Editing a nanobody against a ParE toxin

Target sequence: MYAIFIRSEALTDMKEARDWYDSQSIGLGDRFYEALTLAFARIAETPYIFPTVQGDIHRALIRRYPYALFFEIDGQNIYILACAHTRRDPRHRPH

Starting nanobody: QVQLQESGGGLVQAGGSLRLSCAASGTISSDDQMGWYRQAPGKEREFVATIIGEGLTNYADSVKGRFTISRDNAKNTVYLQMNSLKPEDTAVYYCAVFPDTRTGYGYWGQGTQVTVSS

Predicted complex (target, then binder):
Amino acid sequence: MYAIFIRSEALTDMKEARDWYDSQSIGLGDRFYEALTLAFARIAETPYIFPTVQGDIHRALIRRYPYALFFEIDGQNIYILACAHTRRDPRHRPH
Amino acid sequence: QVQLQESGGGLVQAGGSLRLSCAASGTISSDDQMGWYRQAPGKEREFVATIIGEGLTNYADSVKGRFTISRDNAKNTVYLQMNSLKPEDTAVYYCAVFPDTRTGYGYWGQGTQVTVSS
């Protein structure tokens, strides 16, 4: 079972997305965080089913939201590197 | 530097509940990842639950739906609510904080024993 670690840059991405959803409707930010938690569980269960997009960086789409998580695997640890909007070119979001 | 002290362990019957607490001394941020790990006799330490930020949590499959991690930033304290306890949950439970997730370096408590009797 893999442990999930969230890099500071990814946490900033997640907070910005949450704040944006909250500005659209009360409670949407919390729903977005629930979707993140479910995505973390999917990644931790079977991380290698998610395709690599550059080197050893994997990409997982967040269900029902236009965001993707980018992560790397190191031993029994998974590091979430970014949470990026899918309409942006992911090749311009380093890490 | 951070020092961690676990409490709330003990002997409980199967099906029962316990609430573990971990008080931190020193400076920690709500952005620092904190977690609970456990080690049963003769086994390697295993991940139980982690929390970061405002409610971003992750759980081991063996405890999902039974255990809940939470934190009280005003008290610098992280909690593990353990419900529907099973003998397989018997272990020493350790609290950890990871101020720099890039290195995986963490501060660990001394542990608290949880024993679940049938």

The target is the ParE toxin of a parDE toxin-antitoxin system from Azospirillaceae. The nanobody starts against a strand bearing the target's Ile4, Phe5 and Ile6, and nearby helices bearing Leu11, Tyr33, Leu36 and Phe40. All structures and binding effects here come from computation, not experiment.

Numbering runs sequentially along each chain, without an antibody scheme. Edits are always to the binder, and each variant is built on and compared with the template, the best design so far.

1. Problem: Binder Asp31 touches the target's Leu11 and forms a salt bridge with Lys15, while binder Gln33 contacts the target's Phe5 and hydrogen-bonds to the Ile4 and Ile6 backbone. Does D31I+Q33I strengthen binding?

Solution: No, predicted binding gets much weaker, with no reliable pose. Isoleucine side chains can make neither polar interaction, which may explain the loss.

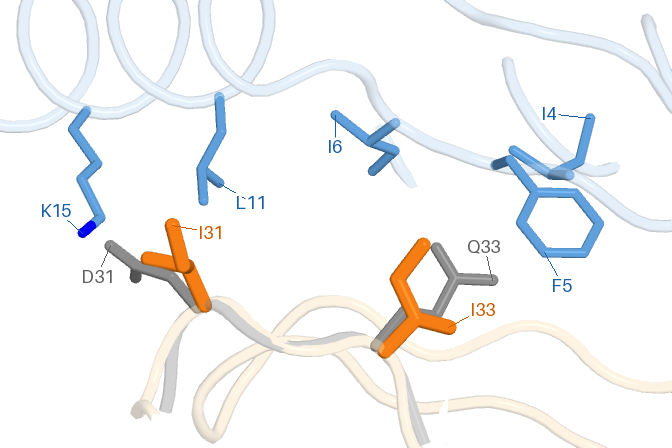
D31I+Q33I laid onto the template's pose near target Ile4, Phe5, Ile6, Leu11 and Lys15, with old side chains gray, new ones orange and target residues blue. Dashes in these pictures mark polar contacts in a single prediction; the discussion ignores those that don't recur across predictions.

2. Problem: Binder Arg102 lies against the target's Arg7. Would dropping D31Y+R102Y, which also replaces salt-bridging Asp31, mean missing a better binder?

Solution: No, modelled binding declines sharply and the placement is uncertain. Two charged residues become aromatic together, so neither edit can be singled out.

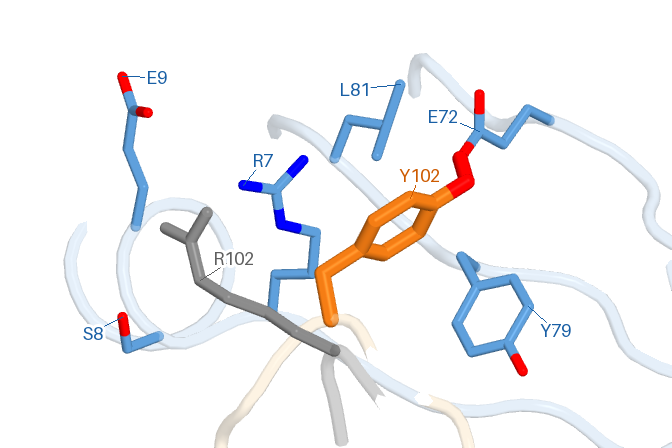
R102Y with target Arg7, Ser8, Glu9 and Tyr79.

3. Problem: Does D31Y+R102H, with a smaller ring replacing the arginine beside the target's Arg7, retain less affinity than the template?

Solution: Yes, far less is predicted, again without a dependable pose. The shared D31Y is a suspect, but both variants also lose Arg102.

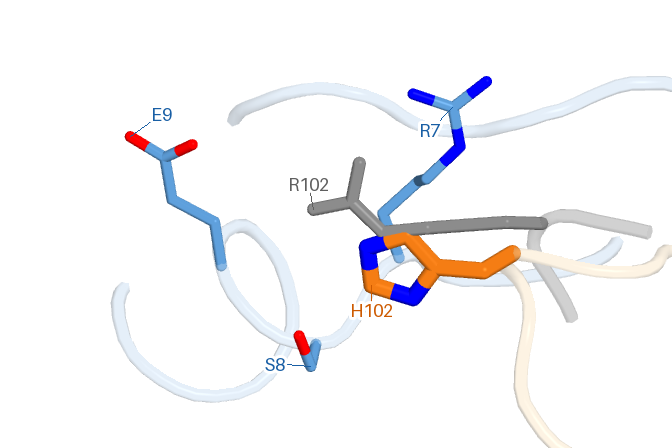
R102H with target Arg7, Ser8 and Glu9.

4. Problem: Binder Phe98, in CDR3, rests against the target's Phe5. If the binder carried F98I, would binding get stronger?

Solution: No, it is expected to weaken greatly, and no clear pose emerges. A branched aliphatic chain probably cannot replace the ring-to-ring contact.

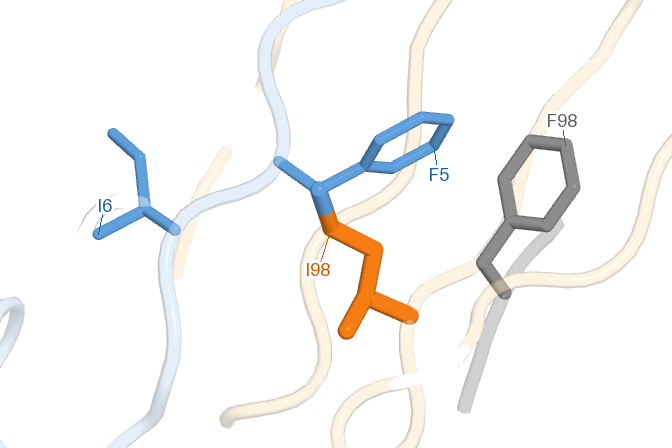
F98I with target Phe5 and Ile6.

5. Problem: Binder Asn58, in CDR2, contacts the target's Ile4. Does N58D strengthen the hold?

Solution: No, computed binding is much weaker and the pose unresolved. The shape hardly changes, so the likely cost is a negative charge beside a nonpolar surface.

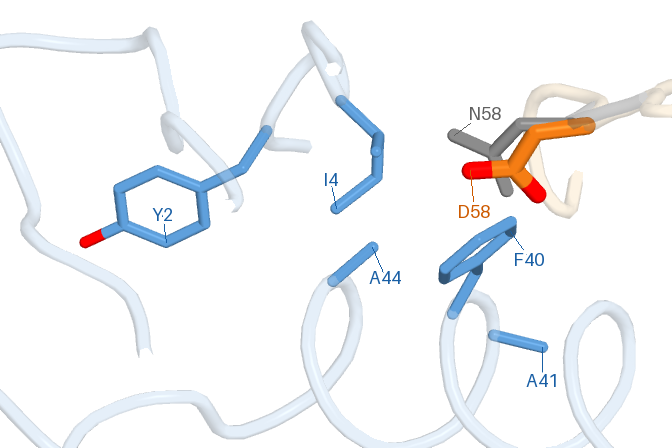
N58D laid onto the template's pose near target Ile4, Phe40, Ala41 and Ala44.

6. Problem: Binder Ile52, in CDR2, touches the target's Ile6 and Leu11. Would discarding I52F mean missing a better binder?

Solution: Yes, it is predicted to bind better and becomes the template. Phe52 spans the target's Ile4, Ile6 and Phe40, apparently filling this hydrophobic patch more fully. The gain comes despite looser contacts elsewhere, including a lost hydrogen bond from binder Thr101 to the target's Ile6 backbone.

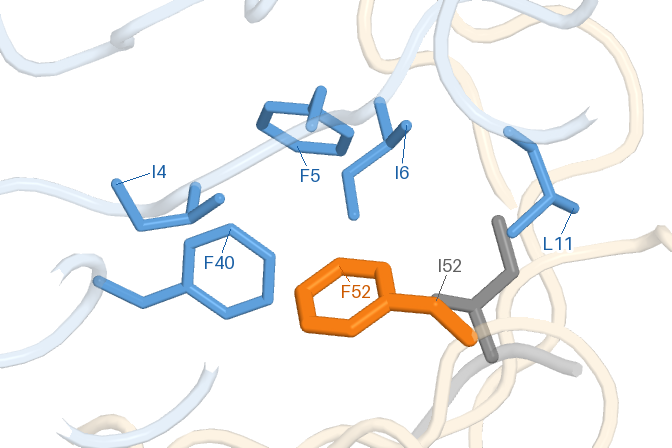
I52F with target Ile4, Ile6, Leu11 and Phe40.

7. Problem: Binder Phe52 covers that patch, while Asn58 now only grazes the target's Ile4, Phe40, Ala41 and Ala44. Does F52L+N58V retain less affinity?

Solution: Yes, it retains less in the model. Val58 reaches the target's Phe40 and the Thr101 hydrogen bond returns, but Leu52 keeps only the target's Ile6. Losing the ring may outweigh those gains.

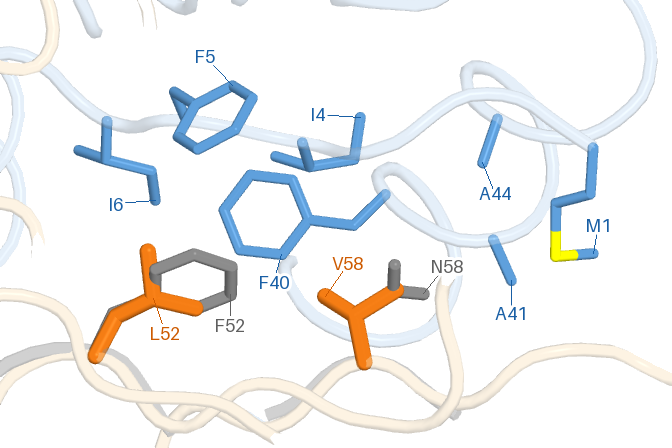
F52L+N58V with target Ile4, Ile6, Phe40 and Ala41.

8. Problem: Binder Met34 has no lasting target contact, and Thr101 leans on the target's Phe5. Would M34A+T101P make binding stronger?

Solution: No, it is predicted to weaken. Pro101 shifts to the target's Ile6, and Ala34 stays off the interface. Proline may constrain CDR3, or alanine may leave a cavity inside the nanobody.

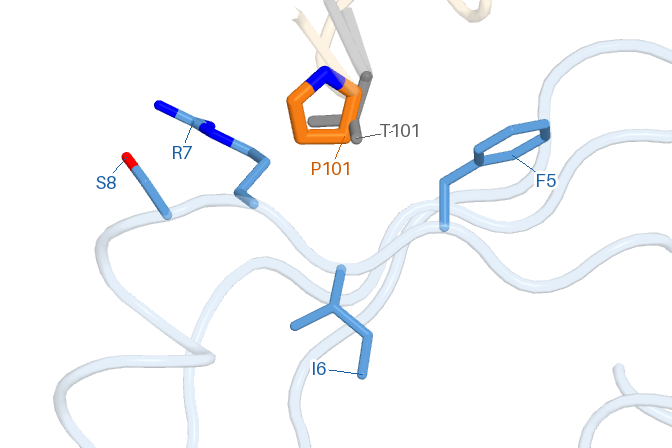
T101P with target Phe5, Ile6 and Arg7.

9. Problem: Binder Thr57 brushes the target's Thr37 and Phe40. Does T57L strengthen binding?

Solution: No, modelled binding gets weaker. Leu57 gains a backbone hydrogen bond to the target's Thr37 and the Thr101 bond reappears, so the contacts do not explain the decline.

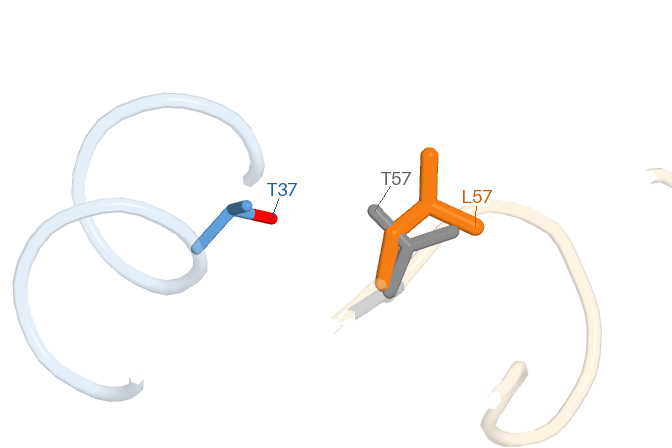
T57L with target Thr37.

10. Problem: Binder Leu56 nestles among the target's Met14, Tyr33, Leu36 and Phe40, and Thr101 meets the target's Phe5. Would omitting L56Y+T101S mean missing a better binder?

Solution: No, predicted binding falls steeply, with no trustworthy pose. Tyrosine may crowd the pocket, though serine also lacks threonine's methyl group.

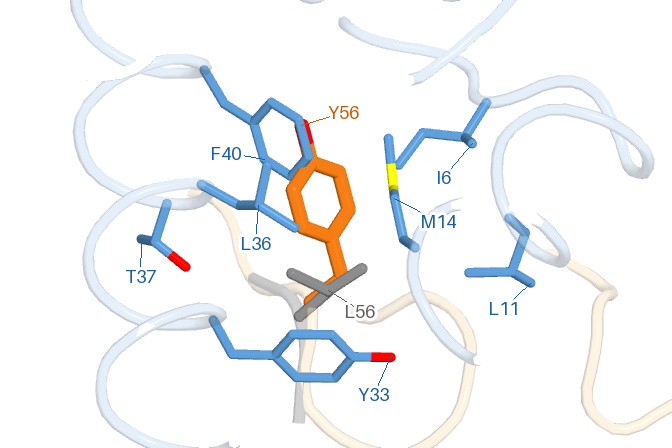
L56Y laid onto the template's pose near target Met14, Tyr33, Leu36 and Phe40.

11. Problem: Binder Phe52 and Leu56 both contact the target's Phe40. Does F52Y+L56P retain less affinity?

Solution: Yes, much less is expected, and the binder is not reliably placed. A buried hydroxyl at 52 or a loop distorted by proline could be responsible.

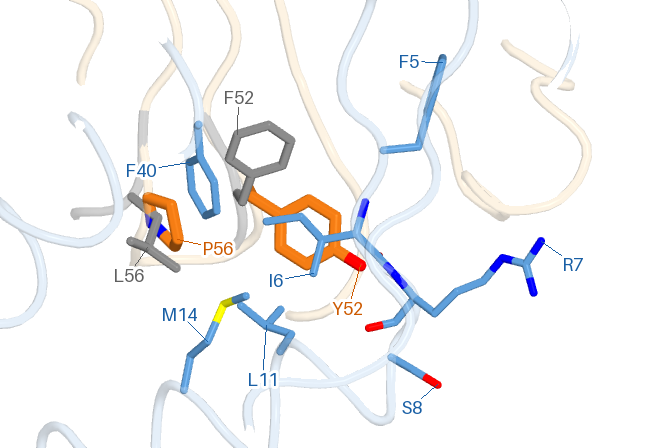
F52Y+L56P laid onto the template's pose near target Ile6, Leu11, Met14 and Phe40.

12. Problem: Binder Tyr59 skims the target's Met1, and Gly104 skims its Phe5 and Tyr79. Would Y59F+G104D make binding stronger?

Solution: No, computed binding weakens. Phe59 has no consistent contact, Asp104 only brushes the target's Asn77 and Tyr79, and binder Thr101 leaves the target's Phe5. Adding a side chain at 104 may displace CDR3.

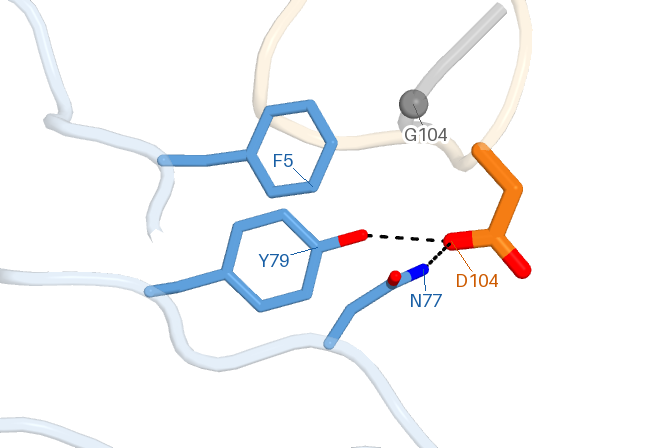
G104D with target Phe5, Asn77 and Tyr79.

13. Problem: Binder Phe52 sits against the target's Ile4, Ile6 and Phe40. Does F52H strengthen the hold?

Solution: No, predicted binding is far weaker, without a settled pose. Histidine's smaller, polar ring probably suits these oily neighbours poorly.

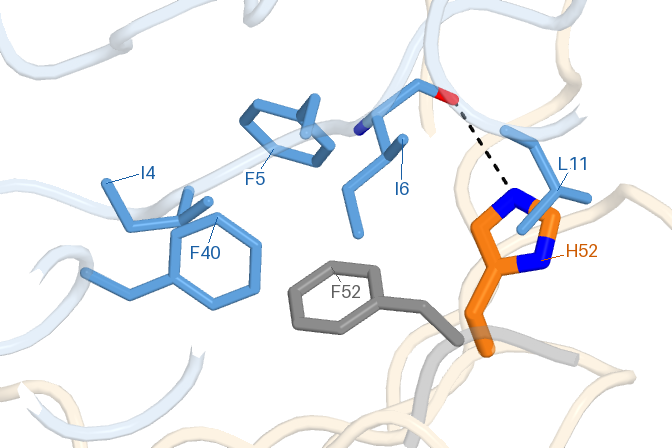
F52H with target Ile4, Ile6 and Phe40.

14. Problem: Binder Leu56 occupies its pocket between the target's helices, and Phe98 meets the target's Phe5. Would dropping L56M+F98L mean missing a better binder?

Solution: No, modelled binding declines greatly and the pose is uncertain. As with F98I, losing the ring may be enough, so methionine's own effect is unknown.

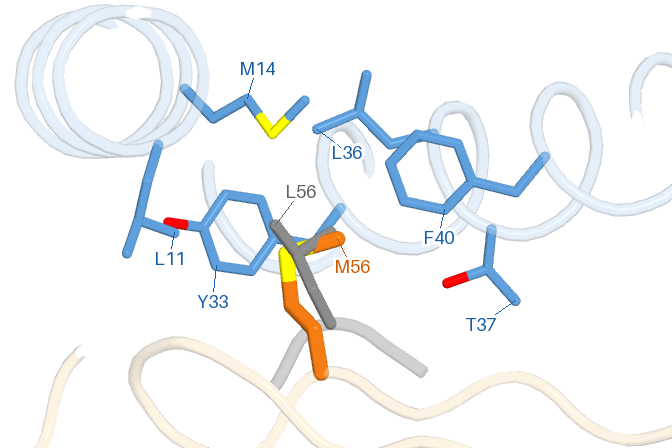
L56M with target Met14, Tyr33, Leu36 and Phe40.

15. Problem: Binder Asp32 makes no regular target contact, and Asn58 lies loosely by the target's Ile4, Phe40, Ala41 and Ala44. Does D32N+N58F retain less affinity?

Solution: No, it is predicted to hold more, and both edits enter the template. Phe58 settles against the target's Phe40 and Ala41, plausibly extending the hydrophobic interface, while Asn32 stays clear. Binder Thr101 regains its hydrogen bond, and binder Asp31 loses both the target's Leu11 and its salt bridge to Lys15.

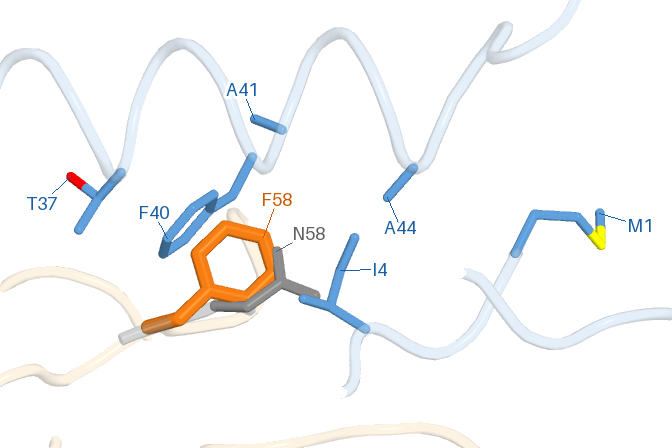
N58F with target Met1, Ile4, Phe40 and Ala41.

16. Problem: Binder Phe52 still covers the target's Ile4, Ile6 and Phe40. If the binder carried F52D, would binding get stronger?

Solution: No, it is expected to weaken drastically. The binder adopts a different pose, with Asp52 against the target's Leu11, probably because burying a carboxylate in the original patch is costly.

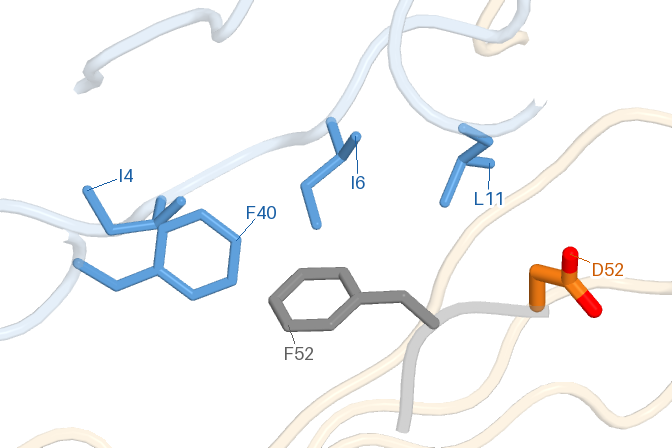
F52D with target Ile4, Ile6, Leu11 and Phe40.

17. Problem: Binder Gly53 grazes the target's Leu11, and Thr57 grazes its Thr37. Does G53L+T57R strengthen binding?

Solution: Yes, computed binding strengthens, and both edits join the template. Leu53 presses against the target's Leu11, while Arg57 still only brushes Thr37. The added nonpolar contact is a plausible cause, but neither edit is tested alone.

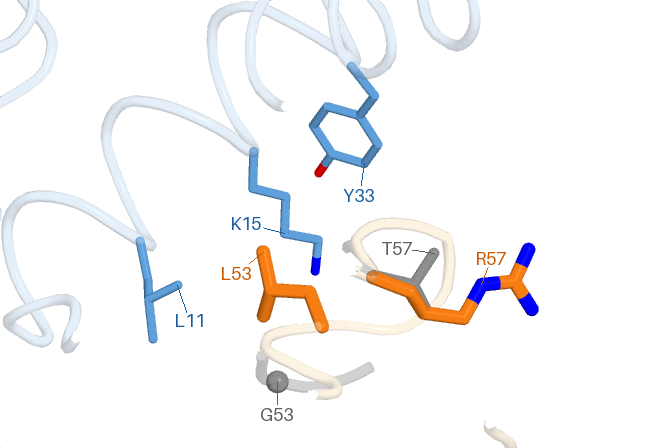
G53L+T57R with target Leu11, Lys15 and Tyr33.

18. Problem: Binder Thr101 touches the target's Phe5 and hydrogen-bonds to its Ile6 backbone, while Gly104 makes a backbone hydrogen bond to the target's Tyr79. Would skipping T101P+G104P mean missing a better binder?

Solution: No, predicted binding declines. Pro101 meets the target's Ile6 and Arg7, and Pro104 skims its Asn77 and Tyr79. Both hydrogen bonds vanish, as does one from binder Thr103 to the target's Tyr79. Proline's rigidity and lack of a hydrogen-bond donor probably contribute.

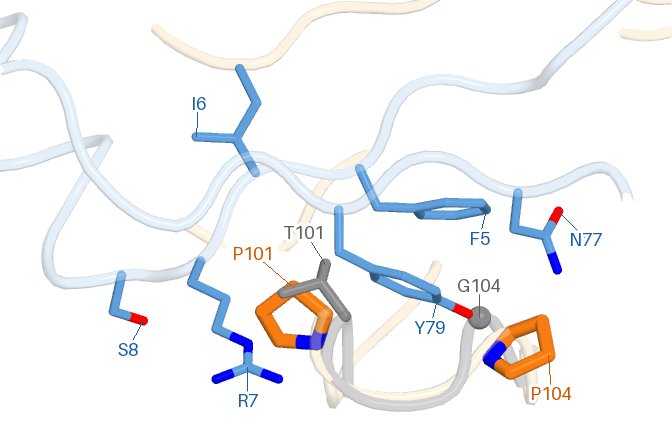
T101P+G104P with target Phe5, Ile6, Arg7, Asn77 and Tyr79.

19. Problem: Binder Phe58 contacts the target's Met1, Phe40 and Ala41. Does F58N retain less affinity?

Solution: Yes, far less in the model. Asn58 makes only glancing contact with the target's Ile4, Phe40, Ala41 and Ala44. This lone reversal isolates position 58 and suggests that the ring's nonpolar packing matters greatly.

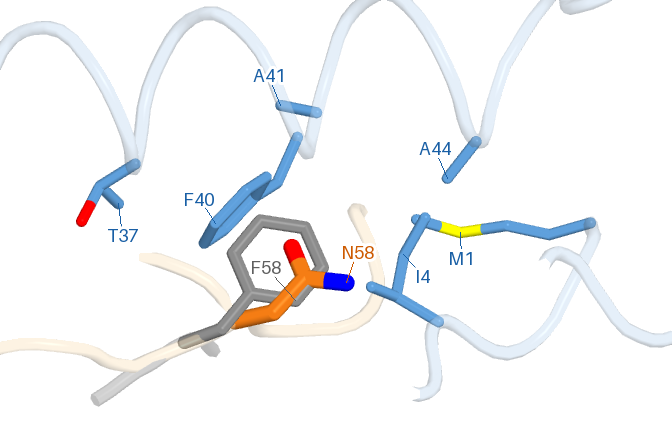
F58N with target Met1, Ile4, Phe40 and Ala41.

The best design is variant 17, carrying D32N+I52F+G53L+T57R+N58F. It has a confidently modelled interface and is predicted to bind far better than the starting nanobody.

Final sequence: QVQLQESGGGLVQAGGSLRLSCAASGTISSDNQMGWYRQAPGKEREFVATIFLEGLRFYADSVKGRFTISRDNAKNTVYLQMNSLKPEDTAVYYCAVFPDTRTGYGYWGQGTQVTVSS

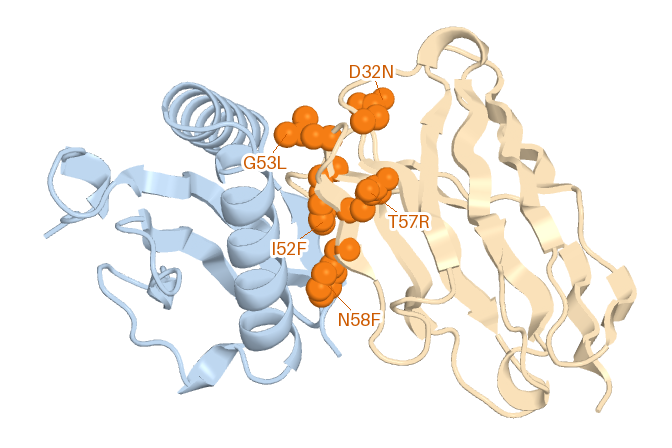
The whole final complex, with the target pale blue, the binder pale orange and the side chains changed from the start as orange spheres.

Against this target, the predictions favor a hydrophobic CDR2: phenylalanine at binder position 52 over the target's Ile4, Ile6 and Phe40, and another at 58 over its Met1, Phe40 and Ala41. Binder Leu53 on the target's Leu11, and Leu56 among its Tyr33, Leu36 and Phe40, extend that surface, though their support comes only from paired edits.

Along the target's strand, the predictions favor keeping binder Phe98 against Phe5. The best design also keeps Gln33 and Thr101 hydrogen-bonded to the target's Ile4 and Ile6 backbone, and the backbone of binder Thr103 and Gly104 bonded to the target's Tyr79. The salt bridge to the target's Lys15 appears dispensable.

The predictions disfavor polar or acidic side chains at binder positions 52 and 58, loss of the ring at 98, and leucine at 57. Proline at 56, 101 or 104 also warrants caution, although it is tried only in paired edits.